A glutamate on a helix was the most distinctive residue of this site on a DUF4279 domain-containing protein from an unclassified Leifsonia. It lay beside a nonpolar patch, and a 113-residue nanobody was modelled against both. All structures and outcomes here were computed, and none was measured.

Target sequence: MVIDDIASLSFYSETLTVAEMTAVLGLEPDRSHELGDPVGVRSGRVHDSALWSCTVKRTGEDPGTLSLEGLLEVFADRSDAIDQLRDLCEIRLWWSGTSDSGQGGFVLKQETVAAIAALKCDLFGTVYVDDDEDDGDDGLG

Starting nanobody, numbered sequentially along its chain: EVQLVESGGGVVQPGGSLRLSCVASRITSIKHGMAWYRQTPGNQRDWLATISSKGAAVYADSVKGRFTVSRDNAKNTVYLQMNSLRPEDTALYYCRDGRYDYWGQGTLVTVSS

Folding the sequences together gives this model.
């Protein structure tokens, strides 16, 4: 089962600045960059779009959807703002978690599915599989 | 390297209307998002509206329903239609290129009885 999830709602724009997206959303991002900002210190590349992102991380629960549910709560009252941004931003819901077994099953409650659908954006999900062989790289022992 | 020229400002009574224009004087400009801002003395510039190269627009709450941004890409021009003007709309109005950080000189709008 998926445990220990993390979720983000990210807005990417070639048109809007982070400050403009913030004004529409009424919420400060916890991660952002502007169009043209450097990508890392060594790549020499620049970002092709501005990014506004909000991340929720809640720990320690099976079925591992607490972060996703928390993120959806943050945006429950912001559907009008999101709708205004839809034609000026690419919007992605990011969700990831770790499997406690060889199968990364998960349960989304009916109300969670409805809240995701209300965002009218694609869900980008990743499940990291951590099987009975501890692959030795998670550092937590 | 985009030169932007705002025009259409003037004096108008409350409840009146004005249409501002922003002409990009270099031929390769205005293929980007364009925005309108305004500023009163001693204050930061306030964002009003942004329009994409394809015409999608978003507005600050303070002007939503009263102001409309539009563009004519063939003329390298962006417009701000301002209706139901209020004394608090008195400001210097600027357009801005989305690739920034070039601003025009501004056009003054005064709303007073």
């Amino acid at each position: 089962m998926v445990i220990d999830d993390i979720a983000s709602l990210s807005f990417y724009s070639e048109t809007l600045t982070v400050a403009e997206m913030t004004a529409v959303l009424g919420l400060e991002p916890d991660r952002s960059h502007e169009l043209g900002d450097p990508v890392g210190v060594r790549s020499g590349r620049v970002h092709d779009s501005a990014l506004w992102s909000c991340t929720v991380k809640r720990t320690g629960e099976d079925p591992g959807t607490l972060s996703l549910e928390g993120l959806l709560e943050v945006f429950a009252d912001r559907s009008d703002a999101i709708d205004q941004l839809r034609d000026l931003c690419e919007i992605r819901l990011w969700w990831s978690g770790t499997s406690d077994s060889g199968q990364g099953g998960f349960v989304l409650k009916q109300e969670t599915v409805a809240a995701i659908a209300a965002l009218k954006c694609d869900l980008f999900g990743t499940v990291y599989v951590d099987d009975d062989e501890d692959d030795g790289d998670d550092g937590l022992g | 390297e985009v030169q932007l020229v705002e025009s259409g400002g003037g004096v108008v009574q409350p409840g009146g209307s004005l249409r501002l224009s922003c002409v990009a004087s270099r031929i390769t400009s205005i293929k980007h998002g364009m925005a309108w801002y305004r500023q009163t003395p001693g204050n930061q510039r306030d964002w009003l509206a942004t329009i994409s190269s394809k015409g999608a627009a978003v507005y600050a709450d303070s002007v939503k329903g009263r102001f409309t941004v539009s563009r004519d890409n063939a003329k390298n021009t962006v417009y701000l239609q301002m209706n139901s003007l209020r004394p608090e709309d008195t400001a210097l109005y600027y357009c801005r290129d989305g690739r920034y950080d070039y601003w025009g000189q501004g056009t003054l709008v005064t709303v007073s009885s």

The glutamate, target E20, accepted hydrogen bonds from binder Y37 in the framework and T50 in CDR2. Binder W47 lay against target E20, A23 and V24, while binder A56 and V58 extended the contact to target L88. Binder K64 hydrogen-bonded to target Q84, and CDR3 reached target L35.

Each candidate was made from and compared with the reference, the best design so far, initially the starting nanobody.

## Candidate 1: T50L/V58Q

T50L/V58Q on the binder sent predicted binding sharply down. In CDR2, T50 had touched target T15 and L16 while bonding to E20, and V58 had rested on target L16, V24 and L88. No reliable pose emerged. Leucine cannot replace threonine's hydrogen bond, and glutamine brings polarity to a nonpolar patch, so either could have hurt.

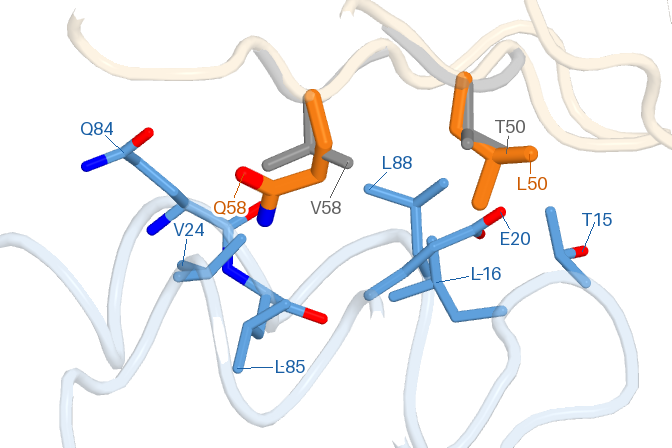
T50L/V58Q overlaid on the reference pose near target L16, E20, V24 and L88, with old side chains gray, new ones orange and target residues blue. Each close-up shows one of several predicted models, with close polar atoms joined by dashes; the description keeps to bonds found in a majority of the models.

## Candidate 2: T50L/R96W/Y100F

With T50L/R96W/Y100F, the target was expected to be held far more weakly. The binder could not be placed with confidence. In CDR3, R96 had grazed target T17 and E20, and Y100 had bonded to the backbone of target L35. Losing two hydroxyls and a positive charge plausibly suited this acidic site poorly.

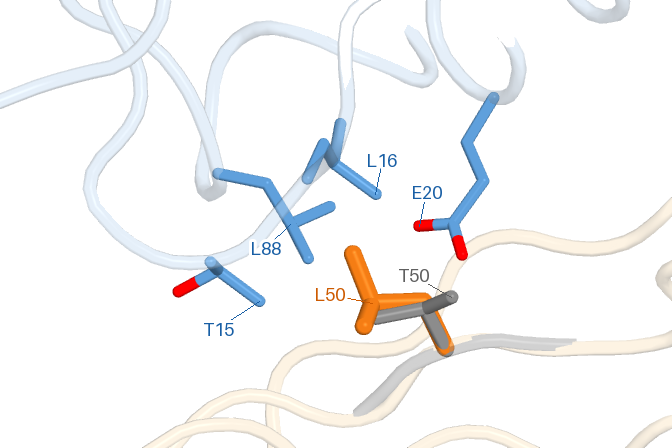
T50L overlaid on the reference pose near target T15, L16 and E20.

## Candidate 3: A56K/R99W/Y100F

What A56K/R99W/Y100F did to modelled binding was weaken it greatly. A56 in CDR2 had fitted against target D87 and L88, while binder R99 and Y100 had met target L35. Added bulk or the missing hydroxyl may have mattered, but no dependable pose showed which.

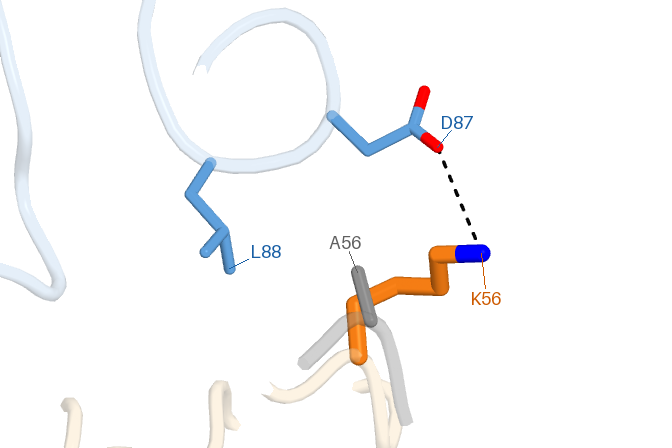
A56K beside target D87 and L88.

## Candidate 4: S52N/A57S/G98T

For S52N/A57S/G98T, the computed result was a gain in binding over the reference. In CDR2, S52 had only brushed target T15 and L88, whereas N52 settled against T15 and hydrogen-bonded to the backbone of target D87. Binder position 57 stayed peripheral. In CDR3, T98 also met target T15, where glycine had made no lasting contact, although binder R99 loosened from target L35.

Slightly larger polar side chains probably filled gaps around target T15, though no edit was tested alone. All three were carried forward in the new reference.

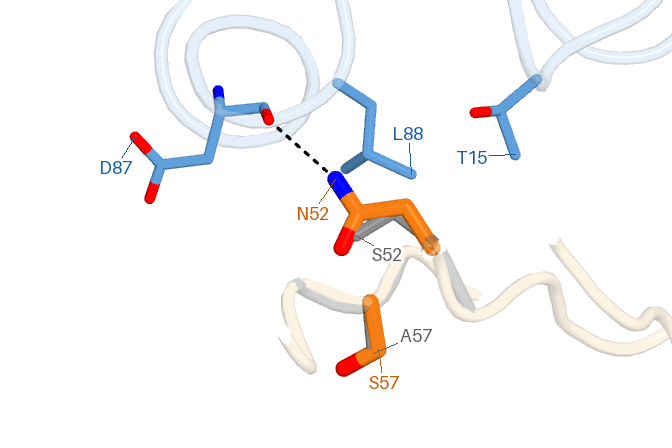
S52N/A57S with target T15, D87 and L88.

## Candidate 5: V58W/Y59T

The V58W/Y59T variant was predicted to engage the target far less strongly than the reference. Binder V58 had nestled among target L16, V24 and L88, while its neighbour Y59 skimmed target V24 and Q84. Tryptophan may have been too large for that patch, although the pose was too uncertain to tell.

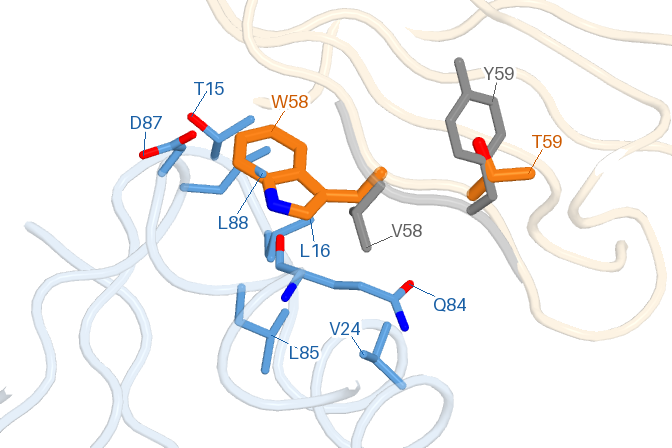
V58W/Y59T overlaid on the reference pose near target L16, V24, Q84 and L88.

## Candidate 6: T50F/T98S

Here T50F/T98S lowered predicted binding steeply, leaving no trustworthy pose. Phenylalanine put a large ring in place of the small group that had bonded to target E20. Serine removed a methyl that may have helped binder T98 lean on target T15.

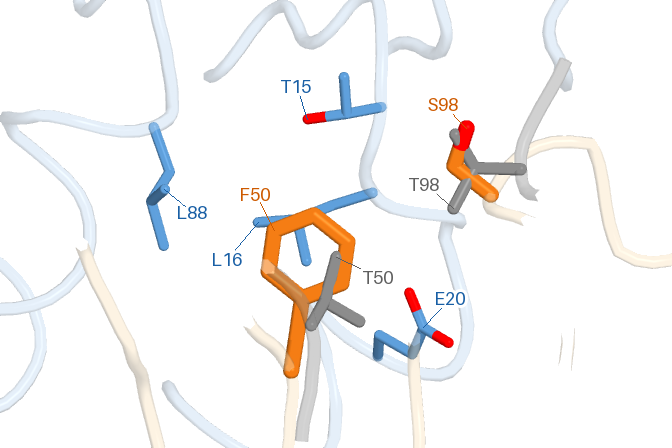
T50F/T98S with target T15, L16 and E20.

## Candidate 7: T50K/A56H

T50K/A56H on the binder brought computed binding far down. Lysine might seem a natural partner for target E20, but it is much longer than the threonine that had sat against target L16. Histidine likewise added bulk beside target D87 and L88. Without a reliable pose, crowding remained an inference.

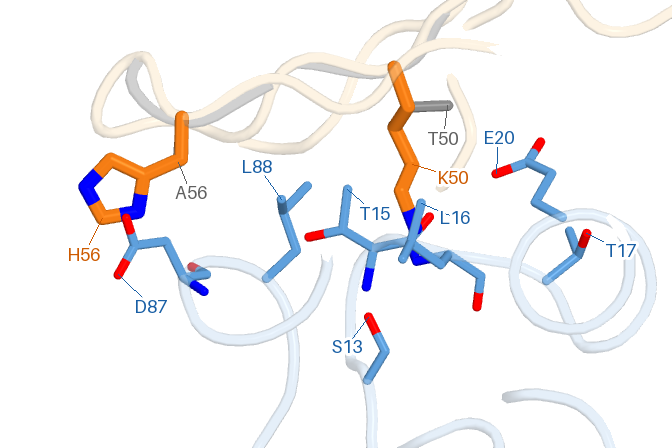
T50K/A56H overlaid on the reference pose near target L16, E20, D87 and L88.

## Candidate 8: S57G/R96Q

With S57G/R96Q, the modelled hold on the target became far weaker. Binder S57 had only skimmed target Q84 and L88, as binder R96 had target T17 and E20. Such faint contacts did not explain the loss, and no clear pose emerged. A more flexible CDR2 or less positive charge may have contributed.

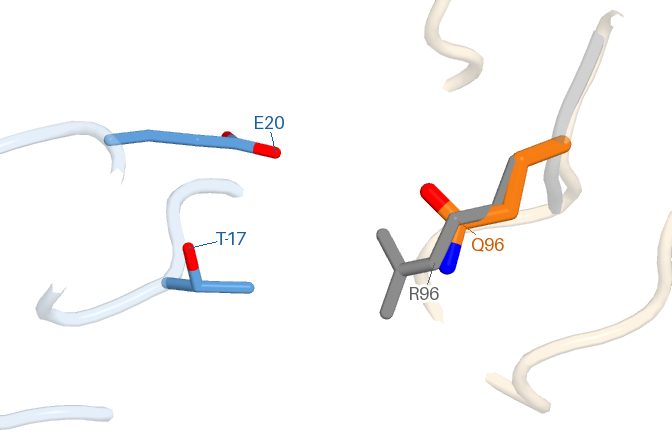
R96Q overlaid on the reference pose near target T17 and E20.

## Candidate 9: I51L/A56R/Y59W

The predicted effect of I51L/A56R/Y59W was to weaken binding greatly. Binder R56 gave up alanine's contact with target L88 but formed a salt bridge with target D87, while binder positions 51 and 59 stayed marginal. Binder R96 also paired with target E20, and binder N52 reached target L88. These mostly favorable contacts left the loss unexplained: new salt bridges did not guarantee improvement.

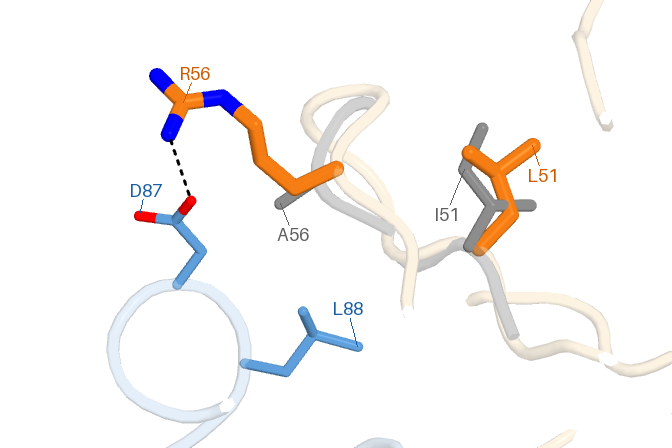
I51L/A56R with target D87 and L88.

## Candidate 10: Y59R/D101N

For Y59R/D101N, the result was a gain in predicted binding. In CDR2, R59 only grazed target Q84, much as tyrosine had, and CDR3 position 101 made no lasting contact before or after. However, binder R96 gained a salt bridge with target E20.

Both edits made the binder more positive, which may have suited the acidic target, and removing the aspartate may have freed R96. This candidate became the reference.

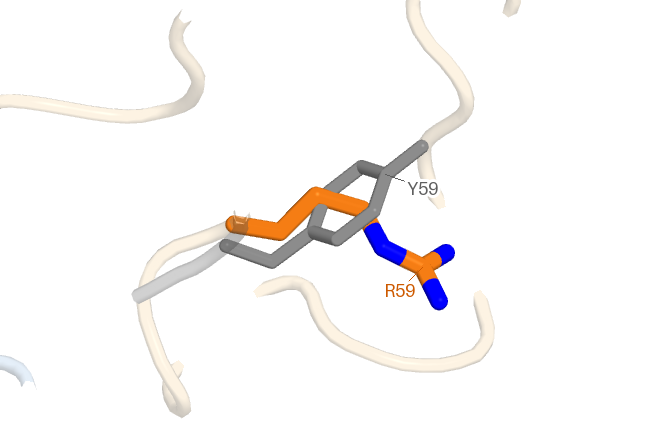
Y59R, with no target residue close enough to draw.

## Candidate 11: I51T/T98N

The I51T/T98N variant engaged the target about as strongly as the reference in the prediction. Binder position 51 still just brushed target T15. Binder N98 traded packing for hydrogen bonds to target E20 and the T15 backbone. Packing grew elsewhere, but binder R96 lost its salt bridge, so the changes may have cancelled. Neither edit was kept.

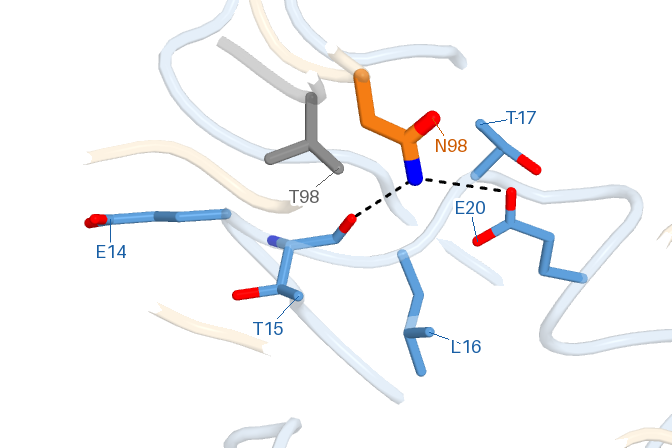
T98N with target T15 and E20.

## Candidate 12: A56E/V58I

Here A56E/V58I lowered modelled binding. Binder E56 placed a negative charge beside target D87, and binder N52 lost its bond to that residue's backbone. Binder I58 kept target V24 and L88 but exchanged L16 for Q84 and L85. Repulsion was a likely cause, though the shifted packing could also have counted.

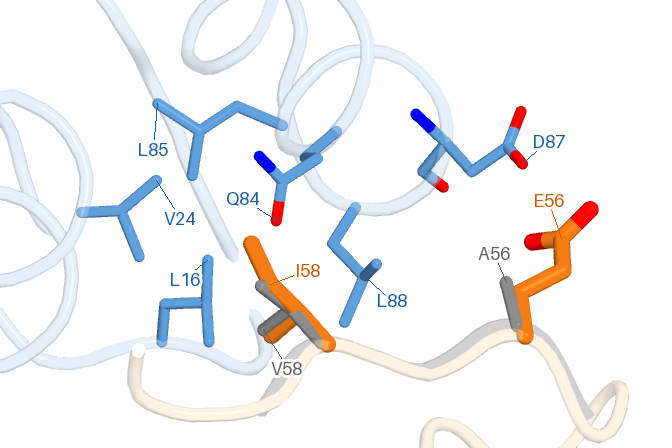
A56E/V58I with target L16, V24, D87 and L88.

## Candidate 13: T50A/S57A/T98G

T50A/S57A/T98G on the binder took predicted binding down. Binder A50 lost the bond to target E20 and scarcely reached target L16, while binder G98 merely grazed target T15. Binder position 57 stayed peripheral. New contacts, including a backbone hydrogen bond from binder H32 to target T15, apparently did not repay these losses.

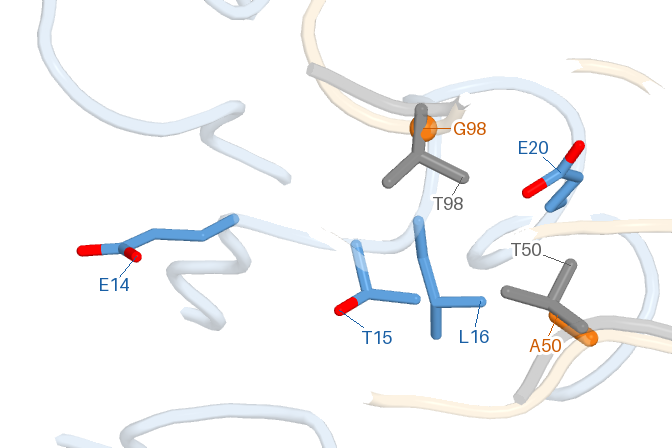
T50A/T98G with target T15, L16 and E20.

## Candidate 14: R59Y/R99K

With R59Y/R99K, the target was expected to be held about equally tightly. Binder positions 59 and 99 still only brushed target Q84 and L35, respectively. The tolerance for tyrosine hinted that D101N had mattered more in candidate 10, without proving it. The reference stood.

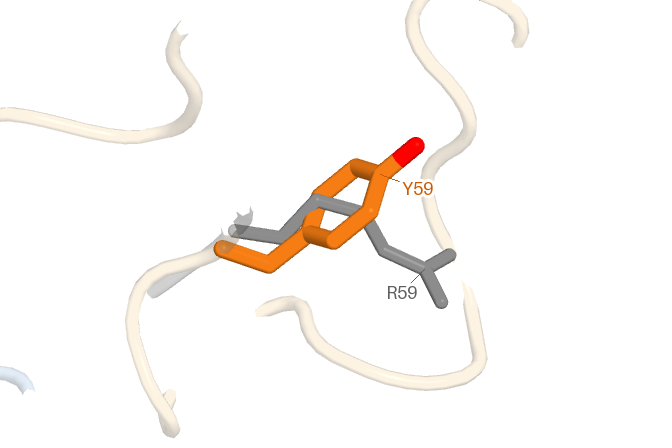
R59Y, with no target residue close enough to draw.

## Candidate 15: T50P/S57K/R99N

What T50P/S57K/R99N did to computed binding was weaken it severely, with no dependable pose. Binder S57 and R99 had been marginal contacts, so suspicion fell on proline, which cannot donate a hydrogen bond to target E20 and may have distorted the binder's strand.

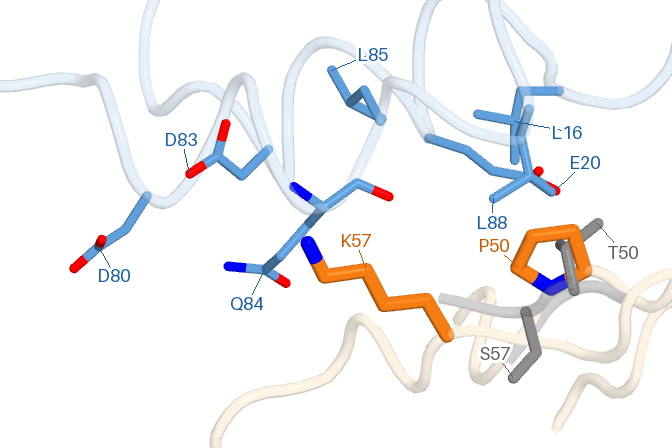
T50P/S57K overlaid on the reference pose near target L16, E20, Q84 and L88.

## Candidate 16: A56S/S57A/R99K

For A56S/S57A/R99K, the result was near parity with the reference in predicted binding. Binder S56 touched target D87 and L88 more lightly than alanine had, and the other two positions remained at the fringe. These conservative swaps seemed tolerated but were not retained.

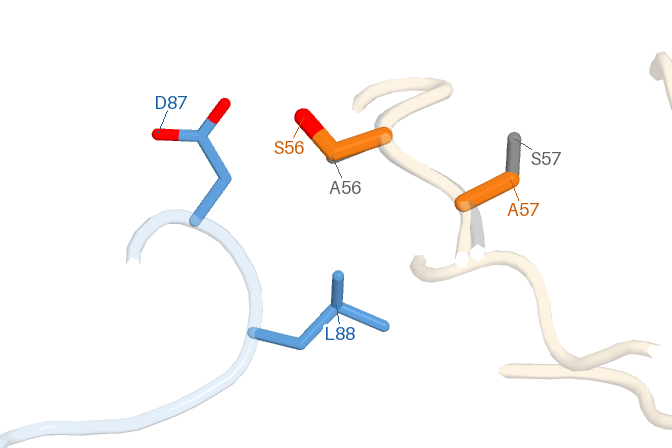
A56S/S57A with target D87 and L88.

## Candidate 17: G33D/R59T

The G33D/R59T variant was modelled as engaging the target far less strongly. G33 in CDR1 had grazed target T15, and binder R59 target Q84. No reliable pose emerged, but aspartate may have crowded the loop bearing target E14, and both edits made the binder more negative.

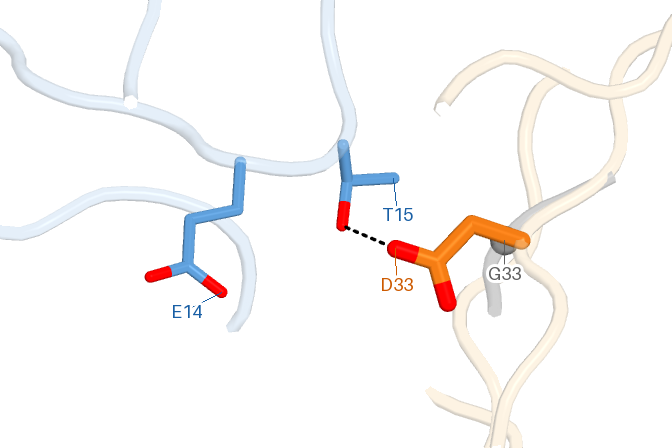
G33D beside target E14 and T15.

## The resulting design

Candidate 10 was the best overall, carrying S52N/A57S/Y59R/G98T/D101N, and was predicted to bind better than the start.

Final sequence: EVQLVESGGGVVQPGGSLRLSCVASRITSIKHGMAWYRQTPGNQRDWLATINSKGASVRADSVKGRFTVSRDNAKNTVYLQMNSLRPEDTALYYCRDTRYNYWGQGTLVTVSS

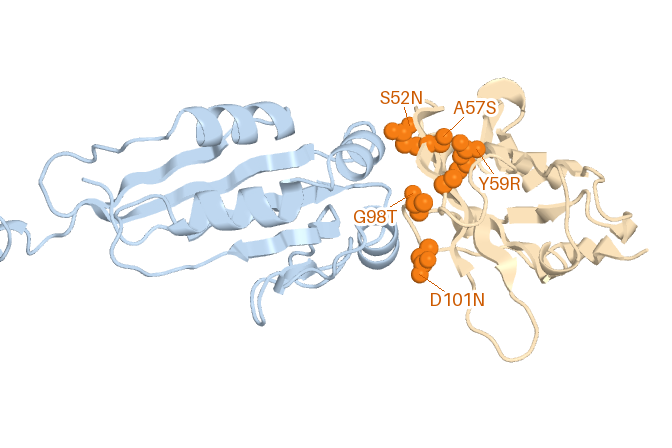
The final complex, with the target pale blue, the binder pale orange and side chains that differ from the start as orange spheres.

The predictions favored a binder that surrounded target E20 with hydroxyls from Y37 and T50 and a positive charge from R96. They favored nonpolar cover from binder W47 and a compact V58 over target L16, A23, V24 and L88. A small, uncharged residue suited binder position 56, while modest polar side chains at 52 and 98 reached target T15, with N52 also bonding to the backbone of target D87.

Every candidate that replaced binder T50 or V58 fared worse, as did those with bulky or charged residues at 56, an added acid, or no arginine at 96. Because these edits always came with others, they marked likely liabilities to avoid, with individual costs unknown.